# Mutational analysis of a minibinder against a Microbulbifer WD40 repeat protein

The target is a WD40 repeat protein from Microbulbifer.

Target sequence: MTYYRIKADKDTYGWFELDMDKVLRALGRKTFSNFTKTDASIIDKWEDFDARFDPPDGEVVVSARPDITSWGSTCRLVLNEKAFGVLKRLLSPYGEFLITPCEGQRYRIFNCRTTKPADESKSQKEMMNGLQTGLINLDFDPTDIAGAPVFKTDYDLFGSLYCDEQFKSLVEENSLTGITLREDLATSPLL

Starting binder sequence: MDILEQFMELFKKLGVSPEIAEKIMKRVLDFLDDDDDDDDDEYLIIYLIRYFLQRFLYKRRKKKR

Predicted starting complex, target first:
Amino acid sequence: MTYYRIKADKDTYGWFELDMDKVLRALGRKTFSNFTKTDASIIDKWEDFDARFDPPDGEVVVSARPDITSWGSTCRLVLNEKAFGVLKRLLSPYGEFLITPCEGQRYRIFNCRTTKPADESKSQKEMMNGLQTGLINLDFDPTDIAGAPVFKTDYDLFGSLYCDEQFKSLVEENSLTGITLREDLATSPLL
Amino acid sequence: MDILEQFMELFKKLGVSPEIAEKIMKRVLDFLDDDDDDDDDEYLIIYLIRYFLQRFLYKRRKKKR
Repeated sequence: MTYYRIKADKDTYGWFELDMDKVLRALGRKTFSNFTKTDASIIDKWEDFDARFDPPDGEVVVSARPDITSWGSTCRLVLNEKAFGVLKRLLSPYGEFLITPCEGQRYRIFNCRTTKPADESKSQKEMMNGLQTGLINLDFDPTDIAGAPVFKTDYDLFGSLYCDEQFKSLVEENSLTGITLREDLATSPLL
Repeated sequence: MDILEQFMELFKKLGVSPEIAEKIMKRVLDFLDDDDDDDDDEYLIIYLIRYFLQRFLYKRRKKKR
């Protein structure tokens, strides 16, 4: 079984952004914190916050728009209406979709609620003075994944979303833009 | 050593300028100061540092030719 790390292409496409102060106030700090580190549902407290694509400072506006990007870390995929239509059947059992209107379209943040363990016998964290700074190696045991087409893990501090061939095939067959699927699973969560 | 000091040392090793590192840490601390909840939430701190660092680096990039 081959697993992939999902990486958003923010060089070609803009930075997808919400008003973090507004989101934090609406959810509260505890709900927001649980959103970042657990499988908690937040859809009952979610407001349909407006989003935007931000360009770099002083740059001409980046006009290209992706089918799939991320908000914050890549663990939180963002789907346009086309990508949502393609992926909703595959993804719905493994999380929830949070509506965020942007540029006349309803984008959806996928809150993955499916956490899987790393294979610790084949994985190794990079540490600096007690702080995890990245991963040297990362591997998953298919028995633990149990056929989940997308999942997150606490082993990388919920930094990335991982997927299998089911997800990859849908993305490629439908020519969905905005992400690459990386076989190198281990990375620095800060870069 | 607390997690914020650990991240300041990490920023130094990654070549992040002290000015950028201080801006990121100020944004993180400003978020934490707006809440009466005193729970030490290491994951929230890590999330906010990742978020503001990646956003700051994105905002300062120059367009390639």

All structures and outcomes here come from computational prediction, not from measurement.

## 1. F7E, L10I and Y51D

Together, F7E, L10I and Y51D are predicted to weaken binding greatly relative to the starting design, which remains the reference, the best design so far. In the reference, binder F7 and L10 in helix 1 cover target M128, L131, T133 and L190. Binder Y51 in helix 3 hydrogen bonds to target E17 and rests against M20 and G72.

The mutant cannot be placed reliably, so its contacts are unknown. Charge on a hydrophobic patch and repulsion from target E17 are plausible causes, but the mutations cannot be judged separately.

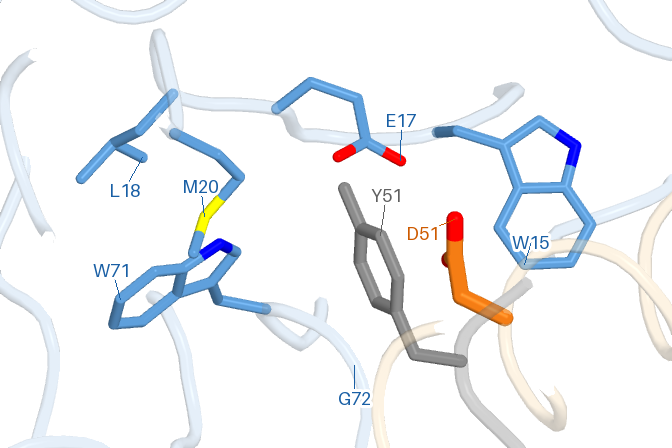
Binder Y51D near target E17, M20 and G72, with the old side chain in gray, the new one in orange and target residues in blue. Only one of the repeated predictions is pictured each time, with dashes for its possible hydrogen bonds; the text follows the consensus of the predictions, so the two can differ.

## 2. L48R, R50K and Y51R

The helix 3 mutations L48R, R50K and Y51R cause a large drop in predicted binding and are discarded. Binder L48 originally grazes target M20, while binder R50 hydrogen bonds to the target backbone at D156 and L157 and lies against L157, P189 and L190.

Again, no dependable model of the complex emerges. The new arginines would bring charge near nonpolar target M20. This mutant shares the loss of binder Y51 with the first, which suggests, without proving, that the tyrosine matters.

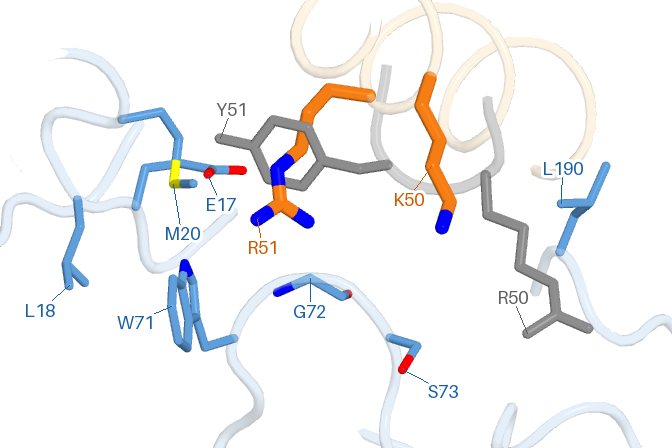
Binder Y51R and R50K with target E17, M20, G72 and L190.

## 3. Q54E

Q54E leaves predicted binding about the same and is not kept. In helix 3, glutamate retains the glutamine's contact with target W15 and adds a hydrogen bond to the backbone of target S73. Elsewhere, binder L32 meets target R29, and binder E9 loses its hydrogen bond to target N129. The similar shapes of the two side chains may explain the tolerance.

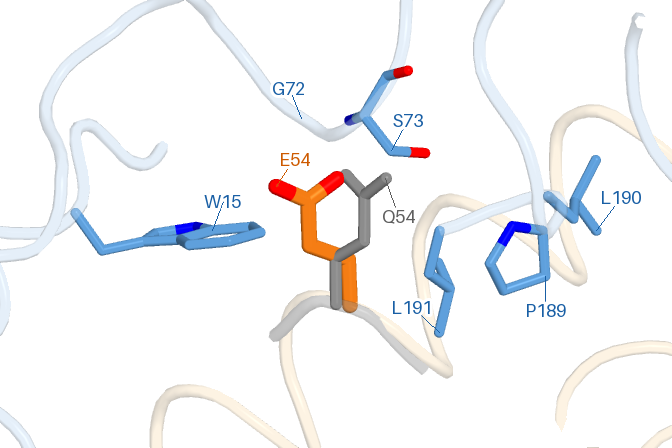
Binder Q54E with target W15, S73 and P189.

## 4. Q6E, F7Y and Y58W

With Q6E, F7Y and Y58W, predicted binding is essentially unchanged, and the reference stands. Binder positions 6 and 7 stay against target L131, but the former loses its hydrogen bond to the target N129 backbone and the latter its contact with target L190.

In helix 3, tryptophan covers the same target residues as binder Y58 (K10, G14, W15, P55 and P56), and packing replaces a backbone hydrogen bond at target D54. Either aromatic ring appears to fit.

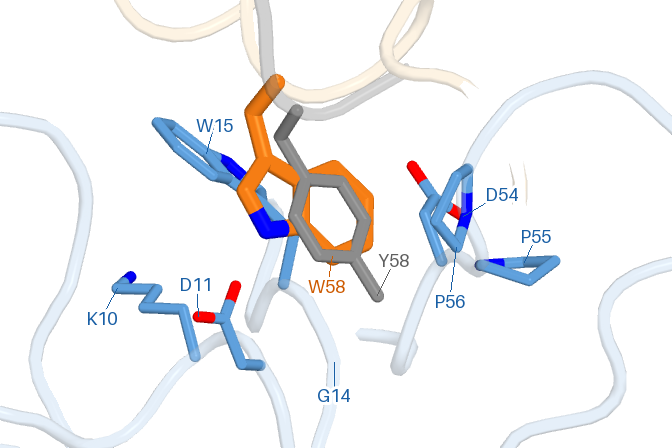
Binder Y58W with target K10, W15, D54 and P56.

## 5. K13I, Q54F and R55N

K13I, Q54F and R55N are predicted to weaken binding and are dropped. Binder R55 in helix 3 lies against target W15 and forms salt bridges with target E17 and D54, whereas the shorter, neutral asparagine hardly reaches E17. Binder position 54 trades target W15 for S73, and position 13 in helix 1 largely loses target M128. Lost charge pairing is a likely cause, although the other mutations may contribute.

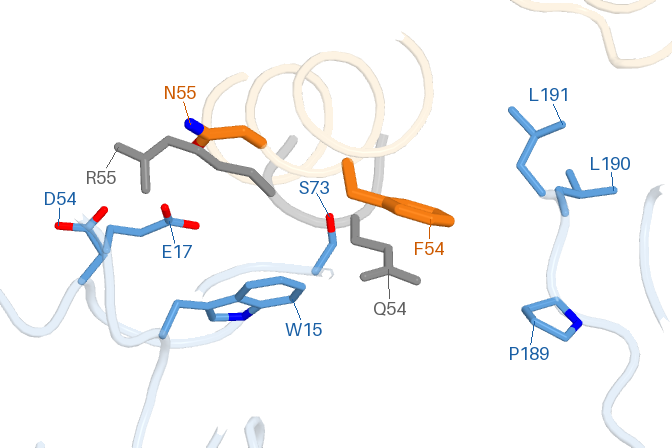
Binder R55N and Q54F with target W15, E17, D54 and S73.

## 6. I49L, Y58I and K63R

Combining I49L, Y58I and K63R weakens predicted binding, so the reference is retained. Of the broad target surface beneath binder Y58, isoleucine touches only W15, and the hydrogen bond to target D54 disappears. Neighbouring binder K59 also loses hydrogen bonds to the target backbone at P55 and D57.

Binder positions 49 and 63 have little or no target contact before or after. The likeliest explanation is that a small, branched side chain cannot replace the ring at position 58.

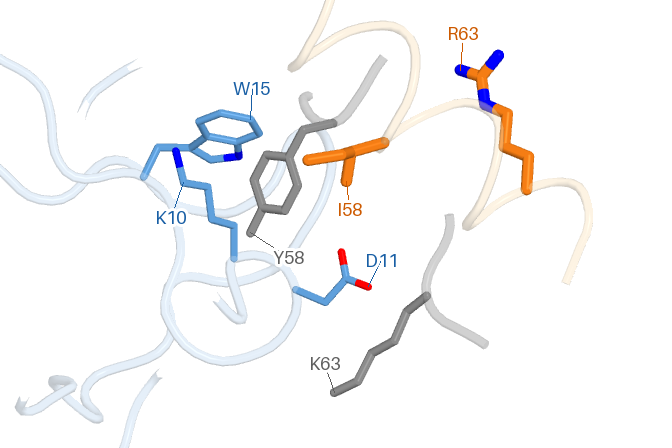
Binder Y58I and K63R with target K10, D11 and W15, the old binder superimposed on the new pose.

## 7. L10E, K13N and R61K

L10E, K13N and R61K have little net effect on predicted binding and are not adopted. In helix 1, binder position 10 moves from target M128, T133 and L190 to L131 and L191, while binder N13 only brushes target M128. In the binder's terminal loop, K61 preserves the arginine's salt bridge to target D11 but not its packing against D11 and P56. These packing contacts seem adaptable, at least in this combination.

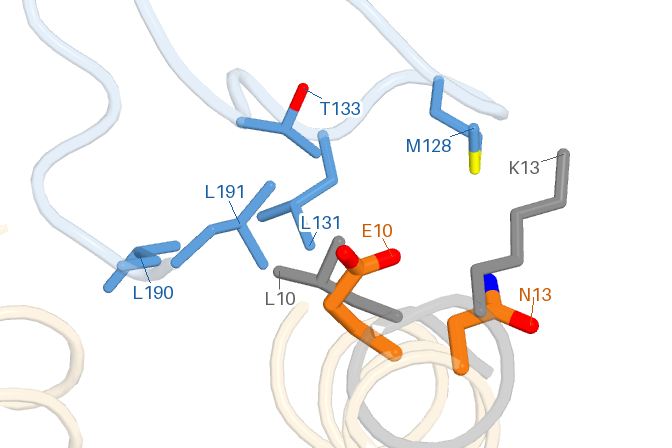
Binder L10E and K13N with target M128, L131, T133 and L191.

## 8. K62L

K62L is neutral for predicted binding, and the lysine stays. This loop residue has no persistent target contact in the reference. Leucine reaches target P56, but binder R61 loses its own contact with that proline, so the gain and loss may cancel.

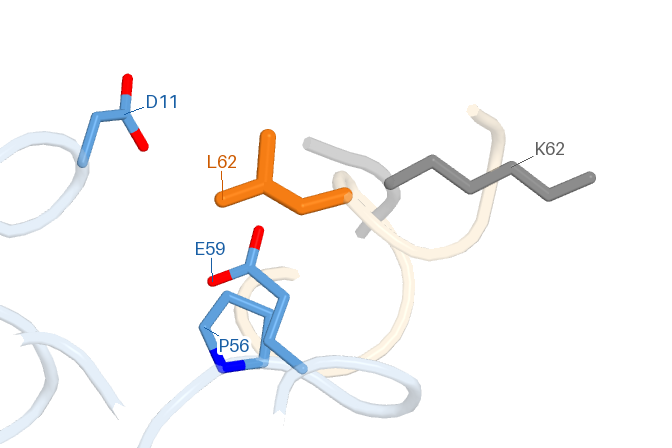
Binder K62L with target D11, P56 and E59.

## 9. L14F

L14F makes no appreciable difference to predicted binding and is set aside. The helix 1 leucine only skims target L190 and L191, whereas the larger phenylalanine settles against L191. Binder L32 also gains contact with target R29. The contacts do not explain why the added packing brings no benefit.

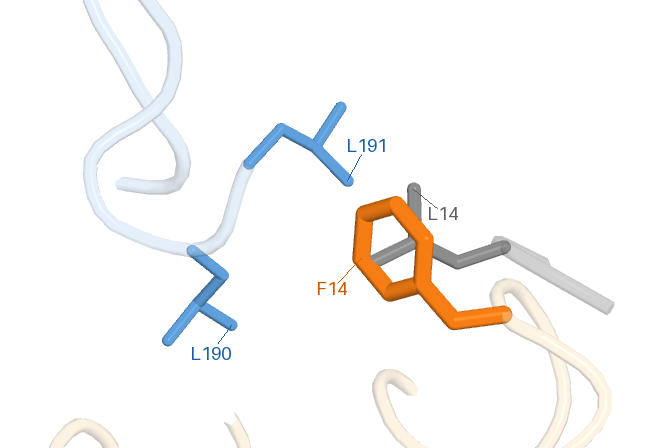
Binder L14F with target L190 and L191.

## 10. F31M

F31M is predicted to strengthen binding, and this mutant becomes the reference. In helix 2, methionine touches the same target residues as phenylalanine: M20, D21 and L24. Binder Y43 gains a hydrogen bond to the target L157 backbone, and binder L32 meets target R29.

A flexible, slimmer side chain may let the helices seat more comfortably. The L32 contact is unlikely to suffice, since it also appears in mutants 3, 6 and 9.

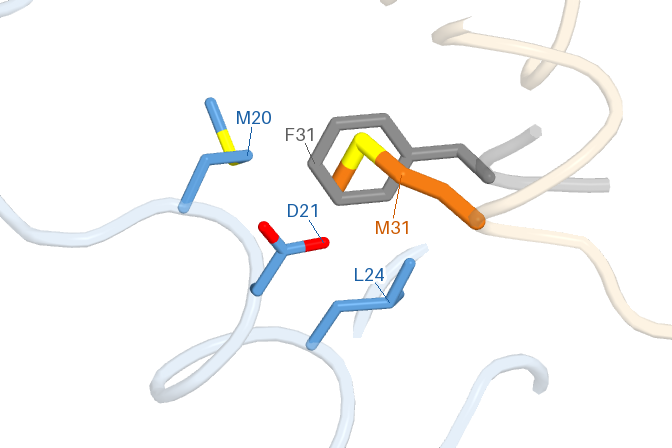
Binder F31M with target M20, D21 and L24.

## 11. M31L, R50W and F52Y

M31L, R50W and F52Y further strengthen predicted binding, and all are carried into the new reference. Binder L31 keeps the methionine's contacts. In helix 3, R50W exchanges a hydrogen bond to the target L157 backbone and contact with target L191 for packing against target T133 and P189. F52Y loosens contact with target M20.

Helix 1 also engages more closely, with binder Q6 and L10 adding contacts to target N129, and binder L14 to target M128. The broad indole plausibly suits the proline and threonine surface, but no mutant isolates its contribution.

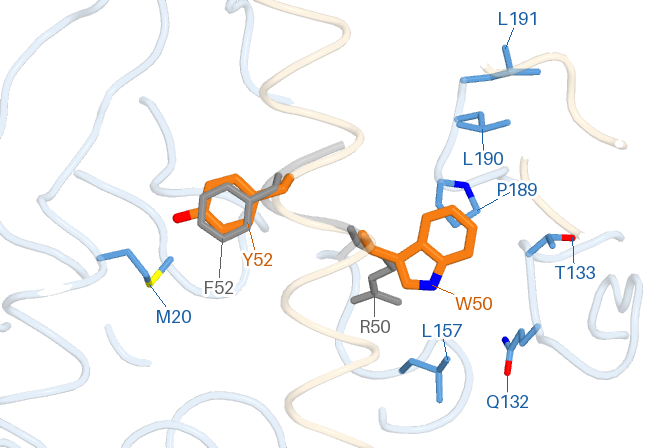
Binder R50W and F52Y with target M20, T133, L157 and P189.

## 12. R55K

After R55K, predicted binding holds level, and the reference keeps its arginine. Lysine reproduces the packing against target W15 and E17 and the salt bridges with E17 and D54, and likewise sits near positively charged target R52. Binder R60 gains a salt bridge to target D57. Taken with mutant 5, this suggests that position 55 benefits from a long, positive side chain of either kind.

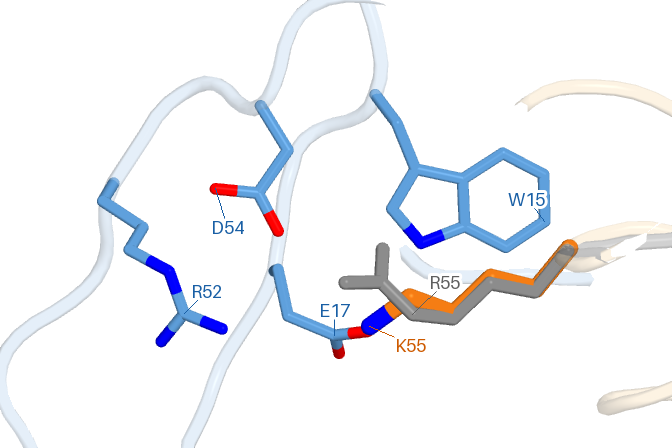
Binder R55K with target W15, E17, R52 and D54.

## 13. Y58W

Y58W alone yields much the same predicted binding and is not carried forward. Tryptophan covers the tyrosine's surface and hydrogen bonds to the target backbone at K10 instead of W15 and D54. Binder Y47 and Q54 lose packing against target R76 and W15, respectively. Alongside mutants 4 and 6, this implies that aromatic coverage matters more here than any particular hydrogen bond.

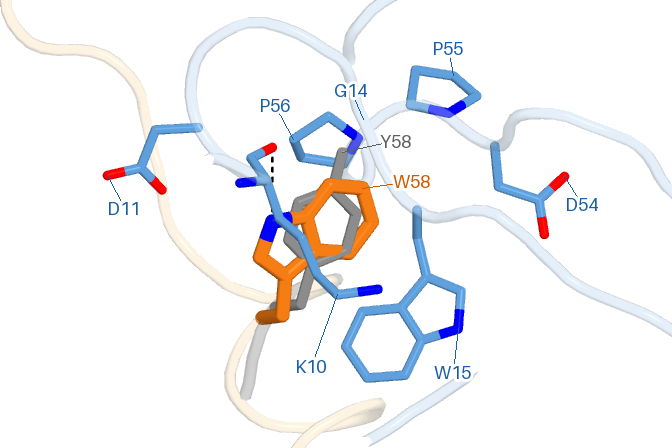
Binder Y58W with target K10, G14, W15, P55 and P56.

## 14. Q54E

Q54E, now made in the updated reference, neither strengthens nor weakens predicted binding noticeably, so glutamine remains. Glutamate still touches target W15 but loses the hydrogen bond to the target P189 backbone, consistent with a carboxylate's lack of a donor. Binder Y58 also loses contact with target K10. As in mutant 3, an amide and an acid appear interchangeable here.

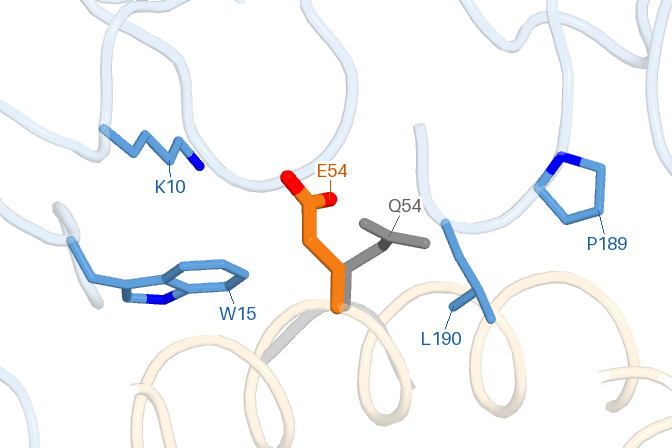
Binder Q54E with target K10, W15 and P189.

## 15. R27Y, W50Q and Y51L

The mutant carrying R27Y, W50Q and Y51L is predicted to bind more weakly and does not replace the reference. R27Y in helix 2 removes a salt bridge to target D21. W50Q gives up target T133 and P189 for only glancing contacts. Y51L loses hydrogen bonds to target E17 and W71 and packing against W15, M20, W71 and G72.

The binder shifts, placing L51 against target S73 and T74. The result fits an anchoring role for binder Y51, although all three mutations remove interactions.

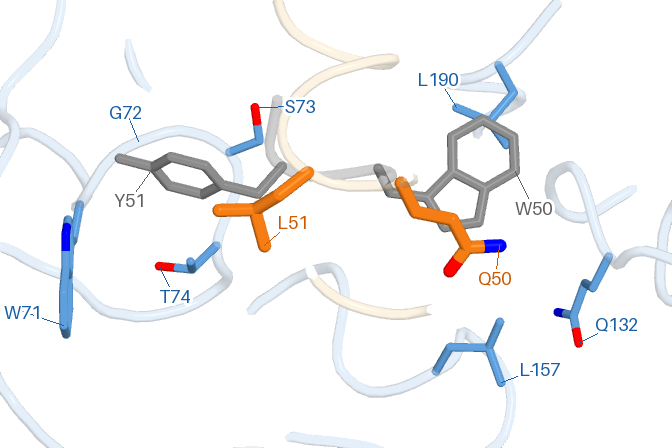
Binder Y51L and W50Q with target W71, S73, T74 and Q132.

## Final design and interface preferences

The best design is mutant 11, which differs from the start by F31L, R50W and F52Y. It is predicted to bind far more strongly than the starting design, and its interface is modelled with confidence.

Final binder sequence: MDILEQFMELFKKLGVSPEIAEKIMKRVLDLLDDDDDDDDDEYLIIYLIWYYLQRFLYKRRKKKR

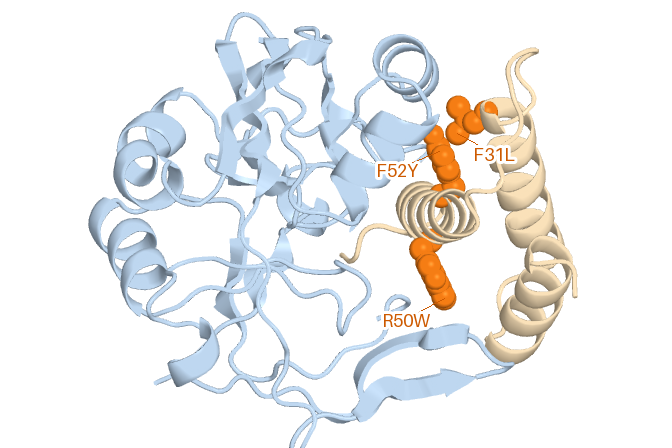
The final complex, with the target in pale blue, the binder in pale orange and side chains that differ from the start as orange spheres.

The predictions favor an interface centered on binder helix 3. It carries tyrosine at position 51 to hydrogen bond with target E17 and W71, arginine or lysine at 55 to pair with target E17 and D54, and tyrosine or tryptophan at 58 to cover target W15, P55 and P56. At binder position 31, facing target M20 and L24, methionine is preferred to phenylalanine. Leucine there, combined with binder W50 and Y52, does better still.

Binder helix 1 covers target M128 and L131 and tolerates several substitutions, while binder position 54 accepts glutamine or glutamate. The predictions disfavor charged or aliphatic replacements for binder Y51, a short neutral residue at 55 and a branched aliphatic one at 58, though each warning rests on mutants with several mutations.